Side-chain swaps in a minibinder against a MoaF C-terminal domain-containing protein

The target was a MoaF C-terminal domain-containing protein from Actinomycetes, possibly represented here by a single domain.

Target sequence: MQLDVRFFPVTGTHRLSTDLVGLRANFHYGSGNVLEQHYADRTTMIWTGVSGDFAGVRQKESTLRVFETGPAQYFVTWYESGTVATAAHGEIFDGGYPIAVLADFGRLIATAAYTNPREDGGQYFLVDQATIEILDKPHGWPSFPGPRS

Starting binder, 65 residues: GSGKYVFLLPNPEDAESKERQIRKFREAFERLKRDPDSPLSPKDIAFFEKVLRYLEEQYERLKAQ

Co-folded model of the target and the binder:
């Protein structure tokens, strides 16, 4: 049996959402790092290191995308600003890296994935998980909190 | 060994945060330089110094704003 997989009709999408605008929350990562995130508008997230390795650091990320993927569940992406420095090639550049997060406000957990450069020119793929402590509720609260029954 | 260090360094928007970042980096660098059980190679030392200069340049630009 051979399947033709060129194209299938798309009957729905995960839509871009403003549901999280106004959210301020602490993300308590398994590493012990606590990061506050403020969803300032549809494309802007500001994070602040509350404790841990990034304590006192504050950055604005202007490439934020939020997709509604289910009841109280969002796929969140941004390009995190940063300087990458690799000893193997003696390289330093302002580049940063992509971040992708599955945020589940029904269970108040988030799973984040991101990459780091490797000495051999490849990428590490890194995953971390956080519990969510809500500080200020988002404006779009009708789809938050809690899963639909 | 040599050539194995990789740093992902935030780019904070304010000089005070950048200064703290530089201070932490310098302290780690000085500790590693003096560690007889994990010696840095000359190449690693040169790279750490290059990173430190880069961070200090970012700091000076932030101060000038």
């Amino acid at each position: 049996m051979q399947l033709d997989v060129r194209f299938f009709p798309v009957t729905g999408t995960h839509r871009l959402s403003t549901d999280l605008v106004g959210l301020r929350a602490n993300f308590h990562y398994g590493s012990g790092n606590v990061l506050e995130q403020h969803y300032a508008d549809r494309t802007t997230m500001i994070w602040t290191g509350v404790s841990g390795d990034f304590a006192g650091v504050r950055q604005k990320e202007s490439t934020l995308r939020v997709f509604e993927t289910g009841p109280a569940q969002y796929f969140v992406t941004w390009y995190e600003s940063g300087t990458v420095a690799t000893a193997a090639h003696g390289e330093i550049f302002d580049g940063g890296y992509p971040i992708a997060v599955l945020a589940d406000f029904g269970r108040l957990i988030a799973t984040a994935a991101y990459t780091n450069p490797r000495e051999d020119g490849g990428q590490y793929f890194l995953v971390d998980q956080a519990t969510i402590e809500i500080l200020d509720k988002p404006h779009g609260w009708p789809s938050f909190p809690g899963p639909r029954s | 060994g040599s050539g194995k260090y990789v740093f992902l360094l935030p780019n904070p928007e304010d000089a005070e945060s950048k200064e703290r970042q530089i201070r932490k980096f310098r302290e780690a660098f000085e500790r590693l330089k003096r560690d007889p059980d994990s010696p840095l190679s000359p190449k690693d030392i040169a790279f750490f110094e290059k990173v430190l200069r880069y961070l200090e340049e970012q700091y000076e630009r932030l101060k000038a704003q």

All structures and changes in binding described here were computed, and none was measured.

Step 1. The swap E13I altered a loop of the starting binder, which had no reliable placement on the target and hence no assignable contacts. It raised predicted affinity, and the variant became the reference, the design on which further swaps were built and judged. I13 formed a backbone-to-backbone hydrogen bond with target R58 and lay against R58, Q59 and K60. Isoleucine favors an extended backbone and can cover the nonpolar stems of long side chains, which may have helped the loop settle on this strand.

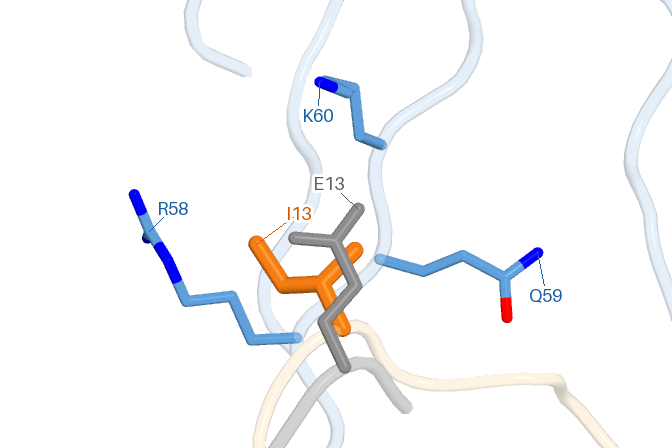
E13I beside target R58, Q59 and K60, with the old side chain gray, the new one orange and the target's residues blue. Only one of the repeated predictions is pictured each time, with dashes for its possible hydrogen bonds; only those that persist from model to model count as bonds in the text.

Step 2. L8K replaced a leucine in the binder's strand that rested on target Y97, N116 and P117. Placed in the reference, it left modelled binding about where it was and was not kept. Lysine preserved those contacts and added hydrogen bonds to target N116 and the T115 backbone. Its hydrocarbon stem probably stood in for leucine, while the cost of stripping water from its charged tip may have offset the new bonds.

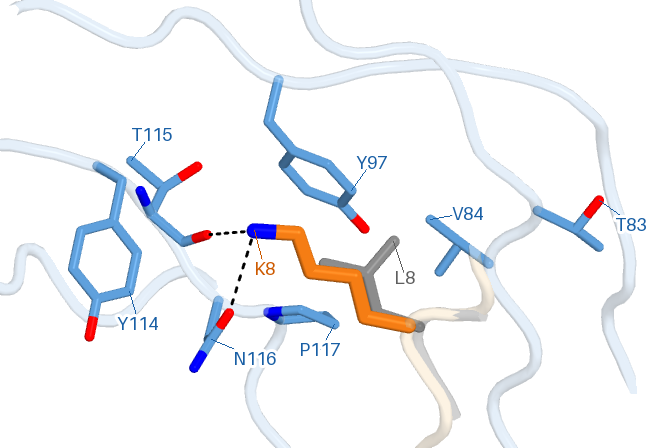
L8K near target Y97, T115, N116 and P117.

Step 3. K24N and A28L, in the binder's first helix, were combined with D35N in a loop. K24 had only grazed target A55, and the other two had no lasting contact. The predictions read as a probable gain in affinity, and this variant became the reference. N24 hydrogen-bonded to the target A55 backbone, while L28 and N35 stayed clear. Binder L9 and P12 gained contact with target T83 and V57, respectively, but binder N11, V51 and Y54 lost interactions with target G82, I92 and D94. The short amide may have suited the exposed backbone, although no swap could be credited individually.

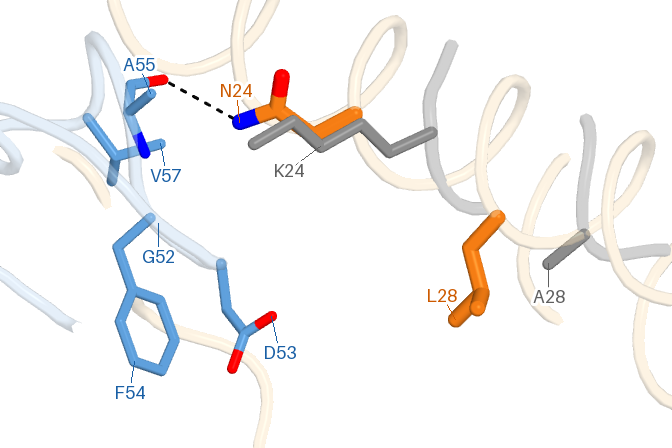
K24N and A28L, with target D53, F54, A55 and V57.

Step 4. Y5L changed a binder loop residue whose backbone was hydrogen-bonded to that of target A87. It lowered predicted affinity and was discarded. Leucine retained the bond and even added packing against A87, so the contacts did not explain the loss.

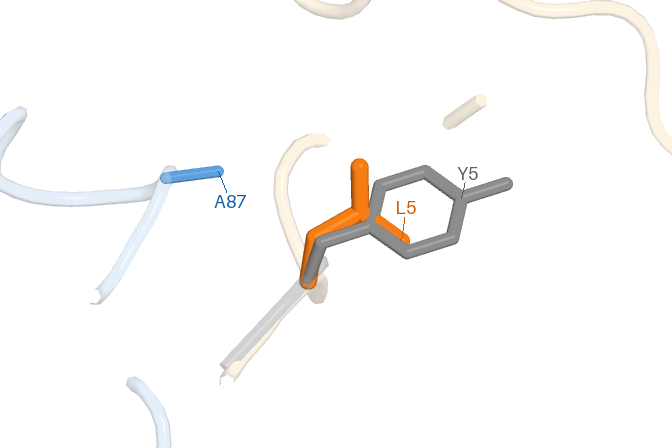
Y5L beside target A87.

Step 5. R20A shortened a residue of the first helix that lay against target G56. In the reference, it shifted computed binding strongly in the favorable direction and was carried forward. Alanine still touched G56. Because glycine has no side chain, a helix can approach it closely, and a methyl group probably permitted this better than a long, flexible arginine did.

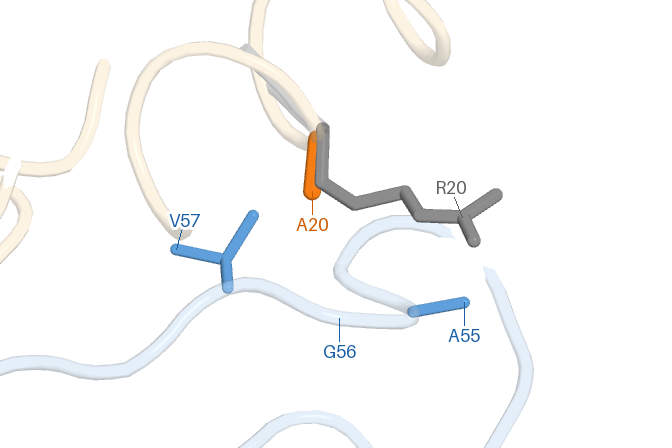
R20A opposite target A55, G56 and V57.

Step 6. L8K was tried in the new reference, where leucine still contacted target Y97, N116 and P117. The models suggested no real difference in affinity, and leucine stayed. Lysine packed against Y97 and P117 and again bonded to N116 and the T115 backbone, while binder V6 picked up target R118. A longer set of contacts evidently need not mean stronger predicted binding.

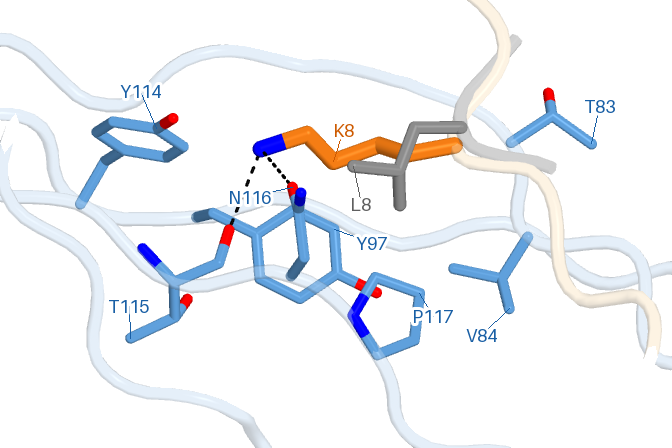
L8K among target Y97, T115, N116 and P117.

Step 7. L8K was next joined by K18Q and E27A in the first helix. L8 lay on target Y97, N116 and P117, whereas K18 and E27 had no persistent partner. Together the swaps raised predicted affinity, and all three entered the reference. K8 made the same contacts as in step 6, Q18 and A27 remained off the interface, and binder Y54 gained a hydrogen bond to target T83. Since L8K alone had been neutral, the helix swaps may have acted indirectly, perhaps through alanine's preference for helices.

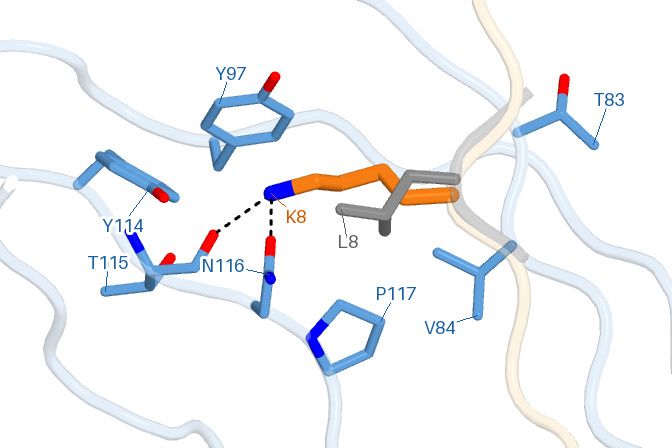
L8K with target T83, Y97, T115, N116 and P117.

Step 8. K8T replaced the lysine that lay on target Y97 and P117 and bonded to T115 and N116. It shifted modelled binding sharply for the worse and was rejected. The binder moved, leaving T8 just brushing target V127 and D128. Threonine is short and branches next to the backbone, so it probably could not fill the space that both leucine and lysine reached.

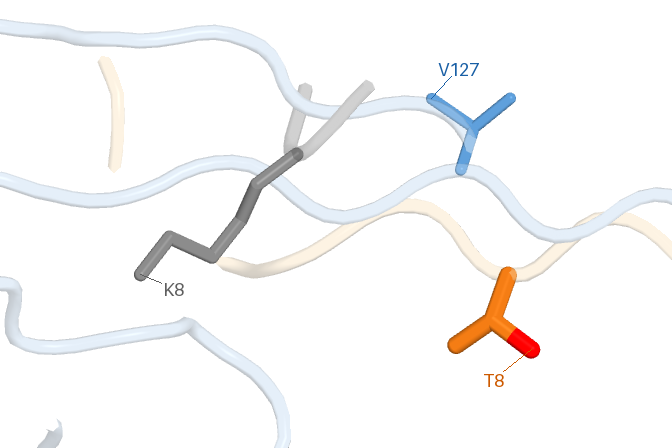
K8T near target V127, with the two binders superposed.

Step 9. K8L, N24E and N35D were made together. K8 had occupied the site at target Y97 and P117, N24 had bonded to the target A55 backbone, and N35 had no regular partner. The computed verdict was a large loss in affinity, and the reference stood. No dependable binding arrangement emerged. L8 and D35 had both been tolerated earlier, which cast suspicion on N24E: glutamate cannot donate a hydrogen bond as asparagine can, and it would bring negative charge near target D53. That swap was not tested alone.

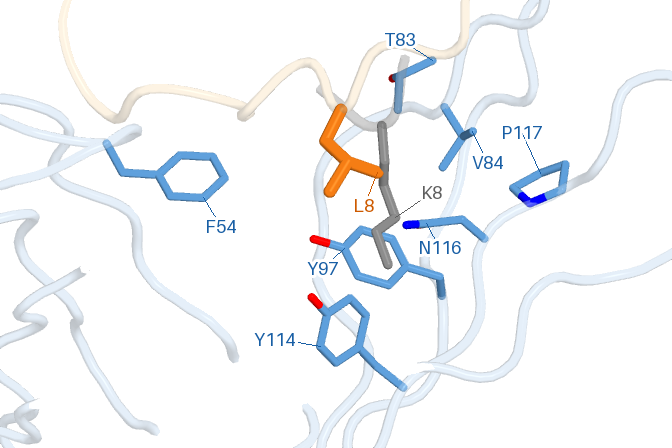
K8L with target F54, Y97, N116 and P117.

Step 10. K43A trimmed a lysine in the binder's second helix that made only glancing contact with target A87 and A88. It kept predicted affinity essentially unchanged and was not adopted. Alanine had no sustained contact, suggesting that the lysine had contributed little at this edge of the interface.

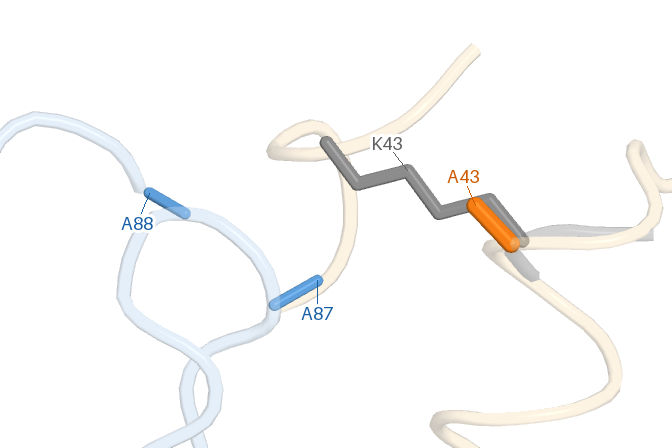
K43A beside target A87 and A88.

Step 11. K4N, P10A and N11K altered the loops flanking the binder's strand. K4 had touched target E119, P10 had rested on W47, F54 and V57, and N11 had contacted G82 and hydrogen-bonded with Q59 and T83. In the reference, the set moved predicted binding far in the unfavorable direction and was dropped. The binder docked differently, with N4 backbone-bonded to target Q123, A10 grazing V127 and D128, and K11 against G30. Weakening both ends of the strand at once may have released it, but the individual effects could not be separated.

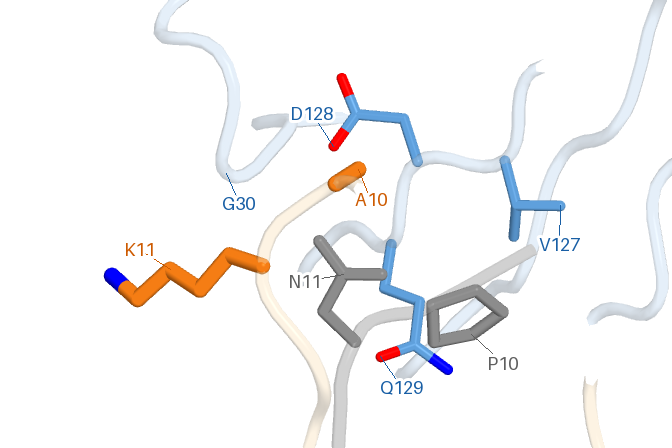
P10A and N11K near target G30, V127 and D128, with the two binders superposed.

Step 12. A20I enlarged the helix residue that sat against target G56. The models pointed to a large loss in affinity, so alanine was retained. The binder shifted and I20 met target R107 instead, while binder L9 and Y54 lost their interactions with target T83, and binder S17 lost its packing on R58. Taken with step 5, this suggested that size governed position 20, since charged arginine and nonpolar isoleucine both fared much worse than alanine.

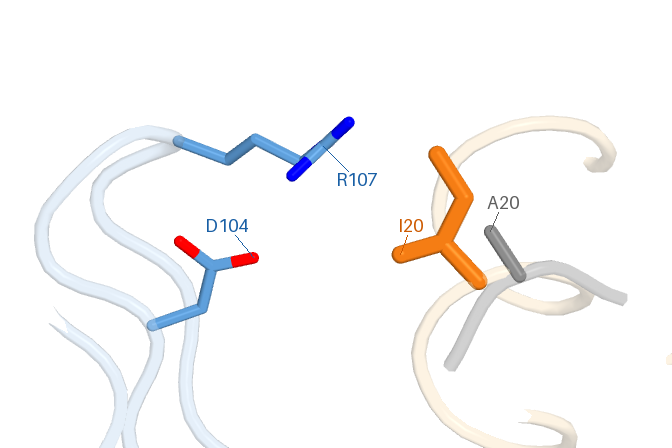
A20I near target D104 and R107, with the two binders superposed.

Step 13. K8L was made alone, replacing the lysine that packed on target Y97 and P117 and bonded to T115 and N116. It left predicted affinity about the same, and the reference kept K8. Leucine preserved the packing without the hydrogen bonds, so filling the site probably mattered more than bonding within it. The result also implied that the gain in step 7 and the loss in step 9 came mainly from the accompanying swaps.

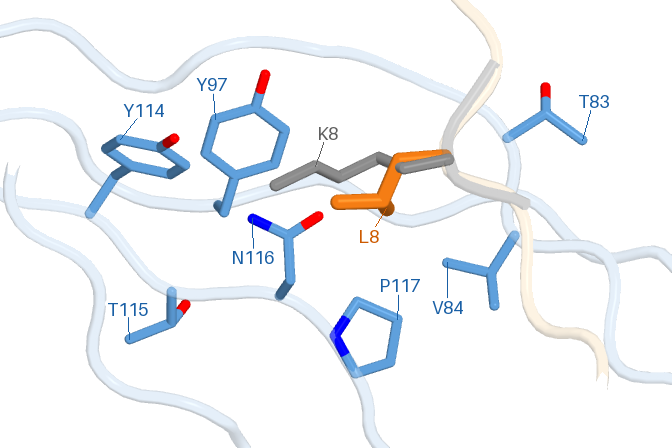
K8L among target Y97, T115, N116 and P117.

Step 14. I13Y was combined with F47Y and Y54Q in the second helix. I13 had paired with and packed against target R58, F47 had covered A85, T86 and A87, and binder Y54 had lain on target T83 and I92, bonding to the former. Introduced into the reference, the swaps were very unfavorable for modelled binding and were set aside. The variant could not be placed with confidence. Extra bulk at 13, a hydroxyl at 47 or the missing ring at 54 could each have been responsible.

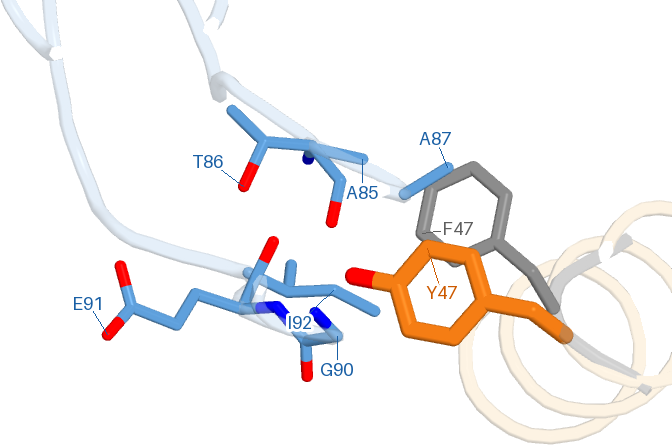
F47Y superposed on the reference complex, near target A85, T86, A87 and I92.

Step 15. K4R, L9Y and F47D followed. K4 had contacted target E119, L9 had packed on T83 and paired with its backbone, and F47 had lain across target A85 to A87. The predictions indicated a steep fall in affinity, and none was kept. In a different binding arrangement, R4 formed a salt bridge with target E133, Y9 had no stable partner, and D47 bonded to target Y79 and touched F93 and P98. A carboxylate would be a poor cover for the largely nonpolar patch that F47 had occupied, though L9Y or K4R may have shared the blame.

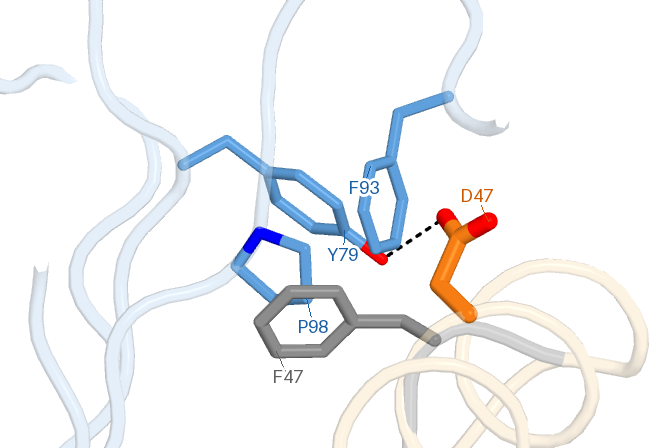
F47D near target Y79, F93 and P98, with the two binders superposed.

Step 16. L9Y was paired with N24V and F47M. The original residues had engaged target T83, the A55 backbone and the A85 to A87 stretch, respectively. The combination greatly lowered predicted affinity and was rejected. No credible placement was found. Valine lacks asparagine's hydrogen-bonding amide, methionine lacks phenylalanine's flat face, and tyrosine may have crowded the strand pairing. L9Y was common to this step and the preceding one but was not isolated.

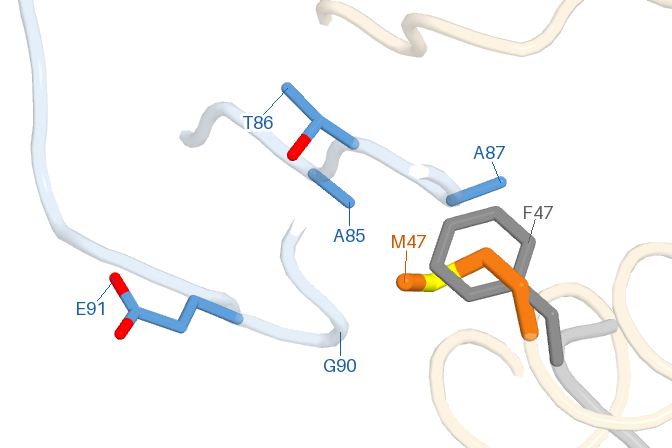
F47M beside target A85, T86 and A87.

Step 17. Q21W replaced a glutamine in the first helix that scarcely reached target V57. Added to the reference, it shifted computed binding unfavorably and was not retained. Tryptophan packed against target F54 and V57, and binder N24 gained a hydrogen bond to the target D53 backbone. These added contacts did not account for the loss, although the large ring may have strained the close approach of the helix.

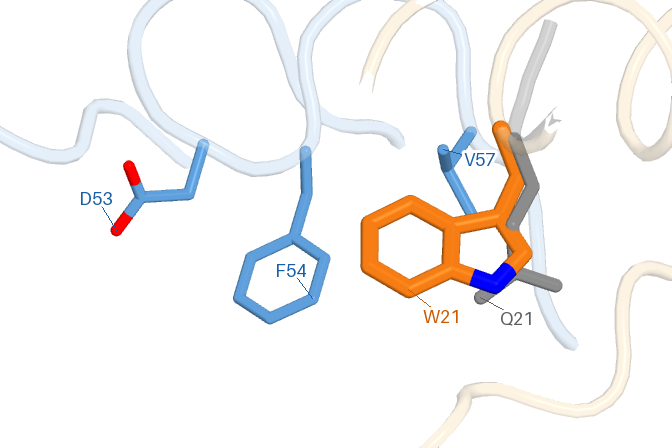
Q21W beside target D53, F54 and V57.

Step 18. P10T changed the binder loop residue resting on target W47, F54 and V57. The prediction was for no real difference in affinity, and proline remained. Threonine contacted the same residues, binder P12 gained contact with target V57, and binder Y54 lost its hydrogen bond to target T83. This hydrophobic patch appeared to accept a compact side chain without requiring proline's ring.

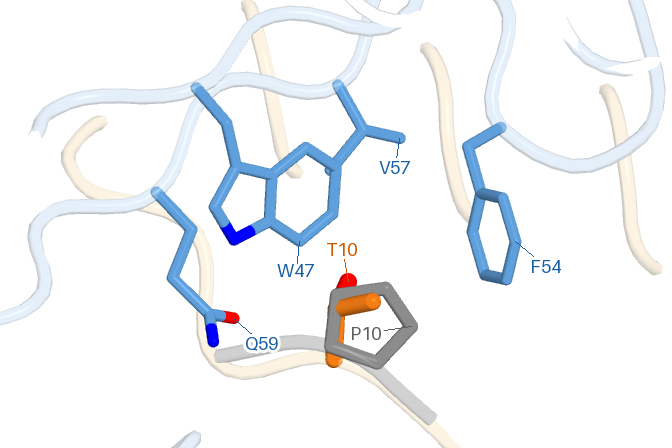
P10T against target W47, F54 and V57.

Step 19. K4E, V6A and Y54P were introduced together. K4 had touched target E119, V6 had nestled among T86, P117, R118 and E119, and binder Y54 had engaged target T83 and I92. The swaps sharply lowered predicted affinity and were discarded. The models gave no trustworthy complex. Each offered a plausible cause: glutamate could repel target E119, alanine would fill less space than valine, and proline would remove the aromatic ring and probably disrupt the second helix.

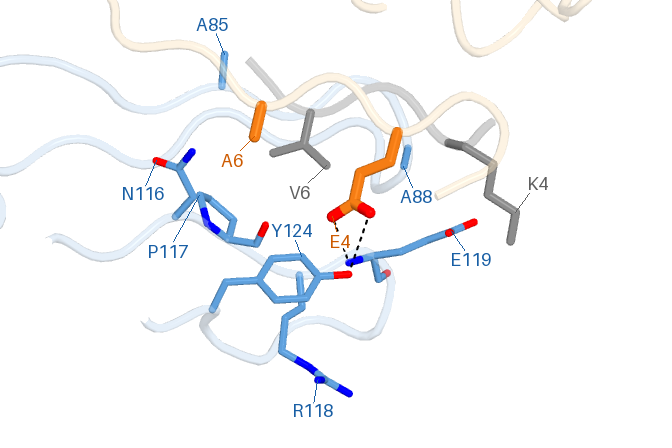
V6A and K4E near target P117, R118 and E119.

The best design overall was the reference established in step 7, carrying L8K, E13I, K18Q, R20A, K24N, E27A, A28L and D35N. It was predicted to bind far better than the starting design, with a confidently modelled interface.

Final binder: GSGKYVFKLPNPIDAESQEAQIRNFRALFERLKRNPDSPLSPKDIAFFEKVLRYLEEQYERLKAQ

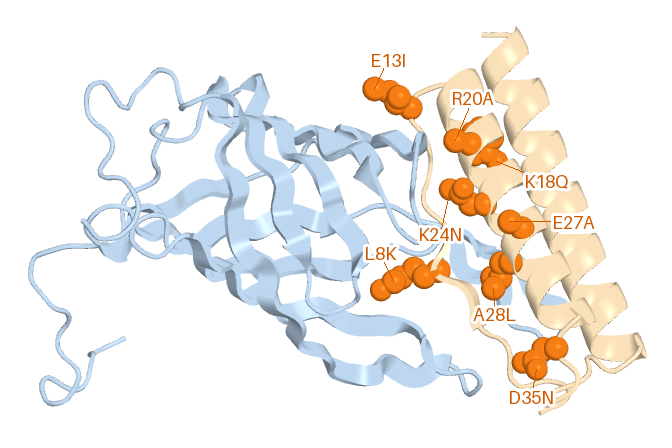
The whole final complex, with the target pale blue, the binder pale orange and side chains that differ from the start as orange spheres.

The predictions favored a binder that extended the target's sheet, with the backbones of binder Y5, F7 and L9 paired to target A87, A85 and T83. Along this segment, tyrosine was preferred to leucine at position 5. Position 8 needed enough reach to lie on target Y97 and P117, which leucine and lysine supplied about equally and threonine did not. Position 10 accepted a compact proline or threonine against target W47, F54 and V57, and isoleucine was preferred to glutamate at position 13, beside target R58. In the first helix, the clearest preference was for a very small side chain at position 20, opposite target G56.

Other preferences were less certain because they rested on combined swaps. The models favored retaining K4 near target E119, V6 against P117, L9 and N11 at T83, and the amide of N24 at the A55 backbone. They likewise favored aromatic side chains in the second helix, with binder F47 over target A85 to A87 and binder Y54 over target T83 and I92. The changes to avoid were bulk at position 20, tryptophan at 21 and threonine at 8, and more tentatively tyrosine at 9, acidic residues at 4, 24 or 47, and proline in the second helix at 54. Close fit appeared to matter more to predicted affinity than additional contacts did.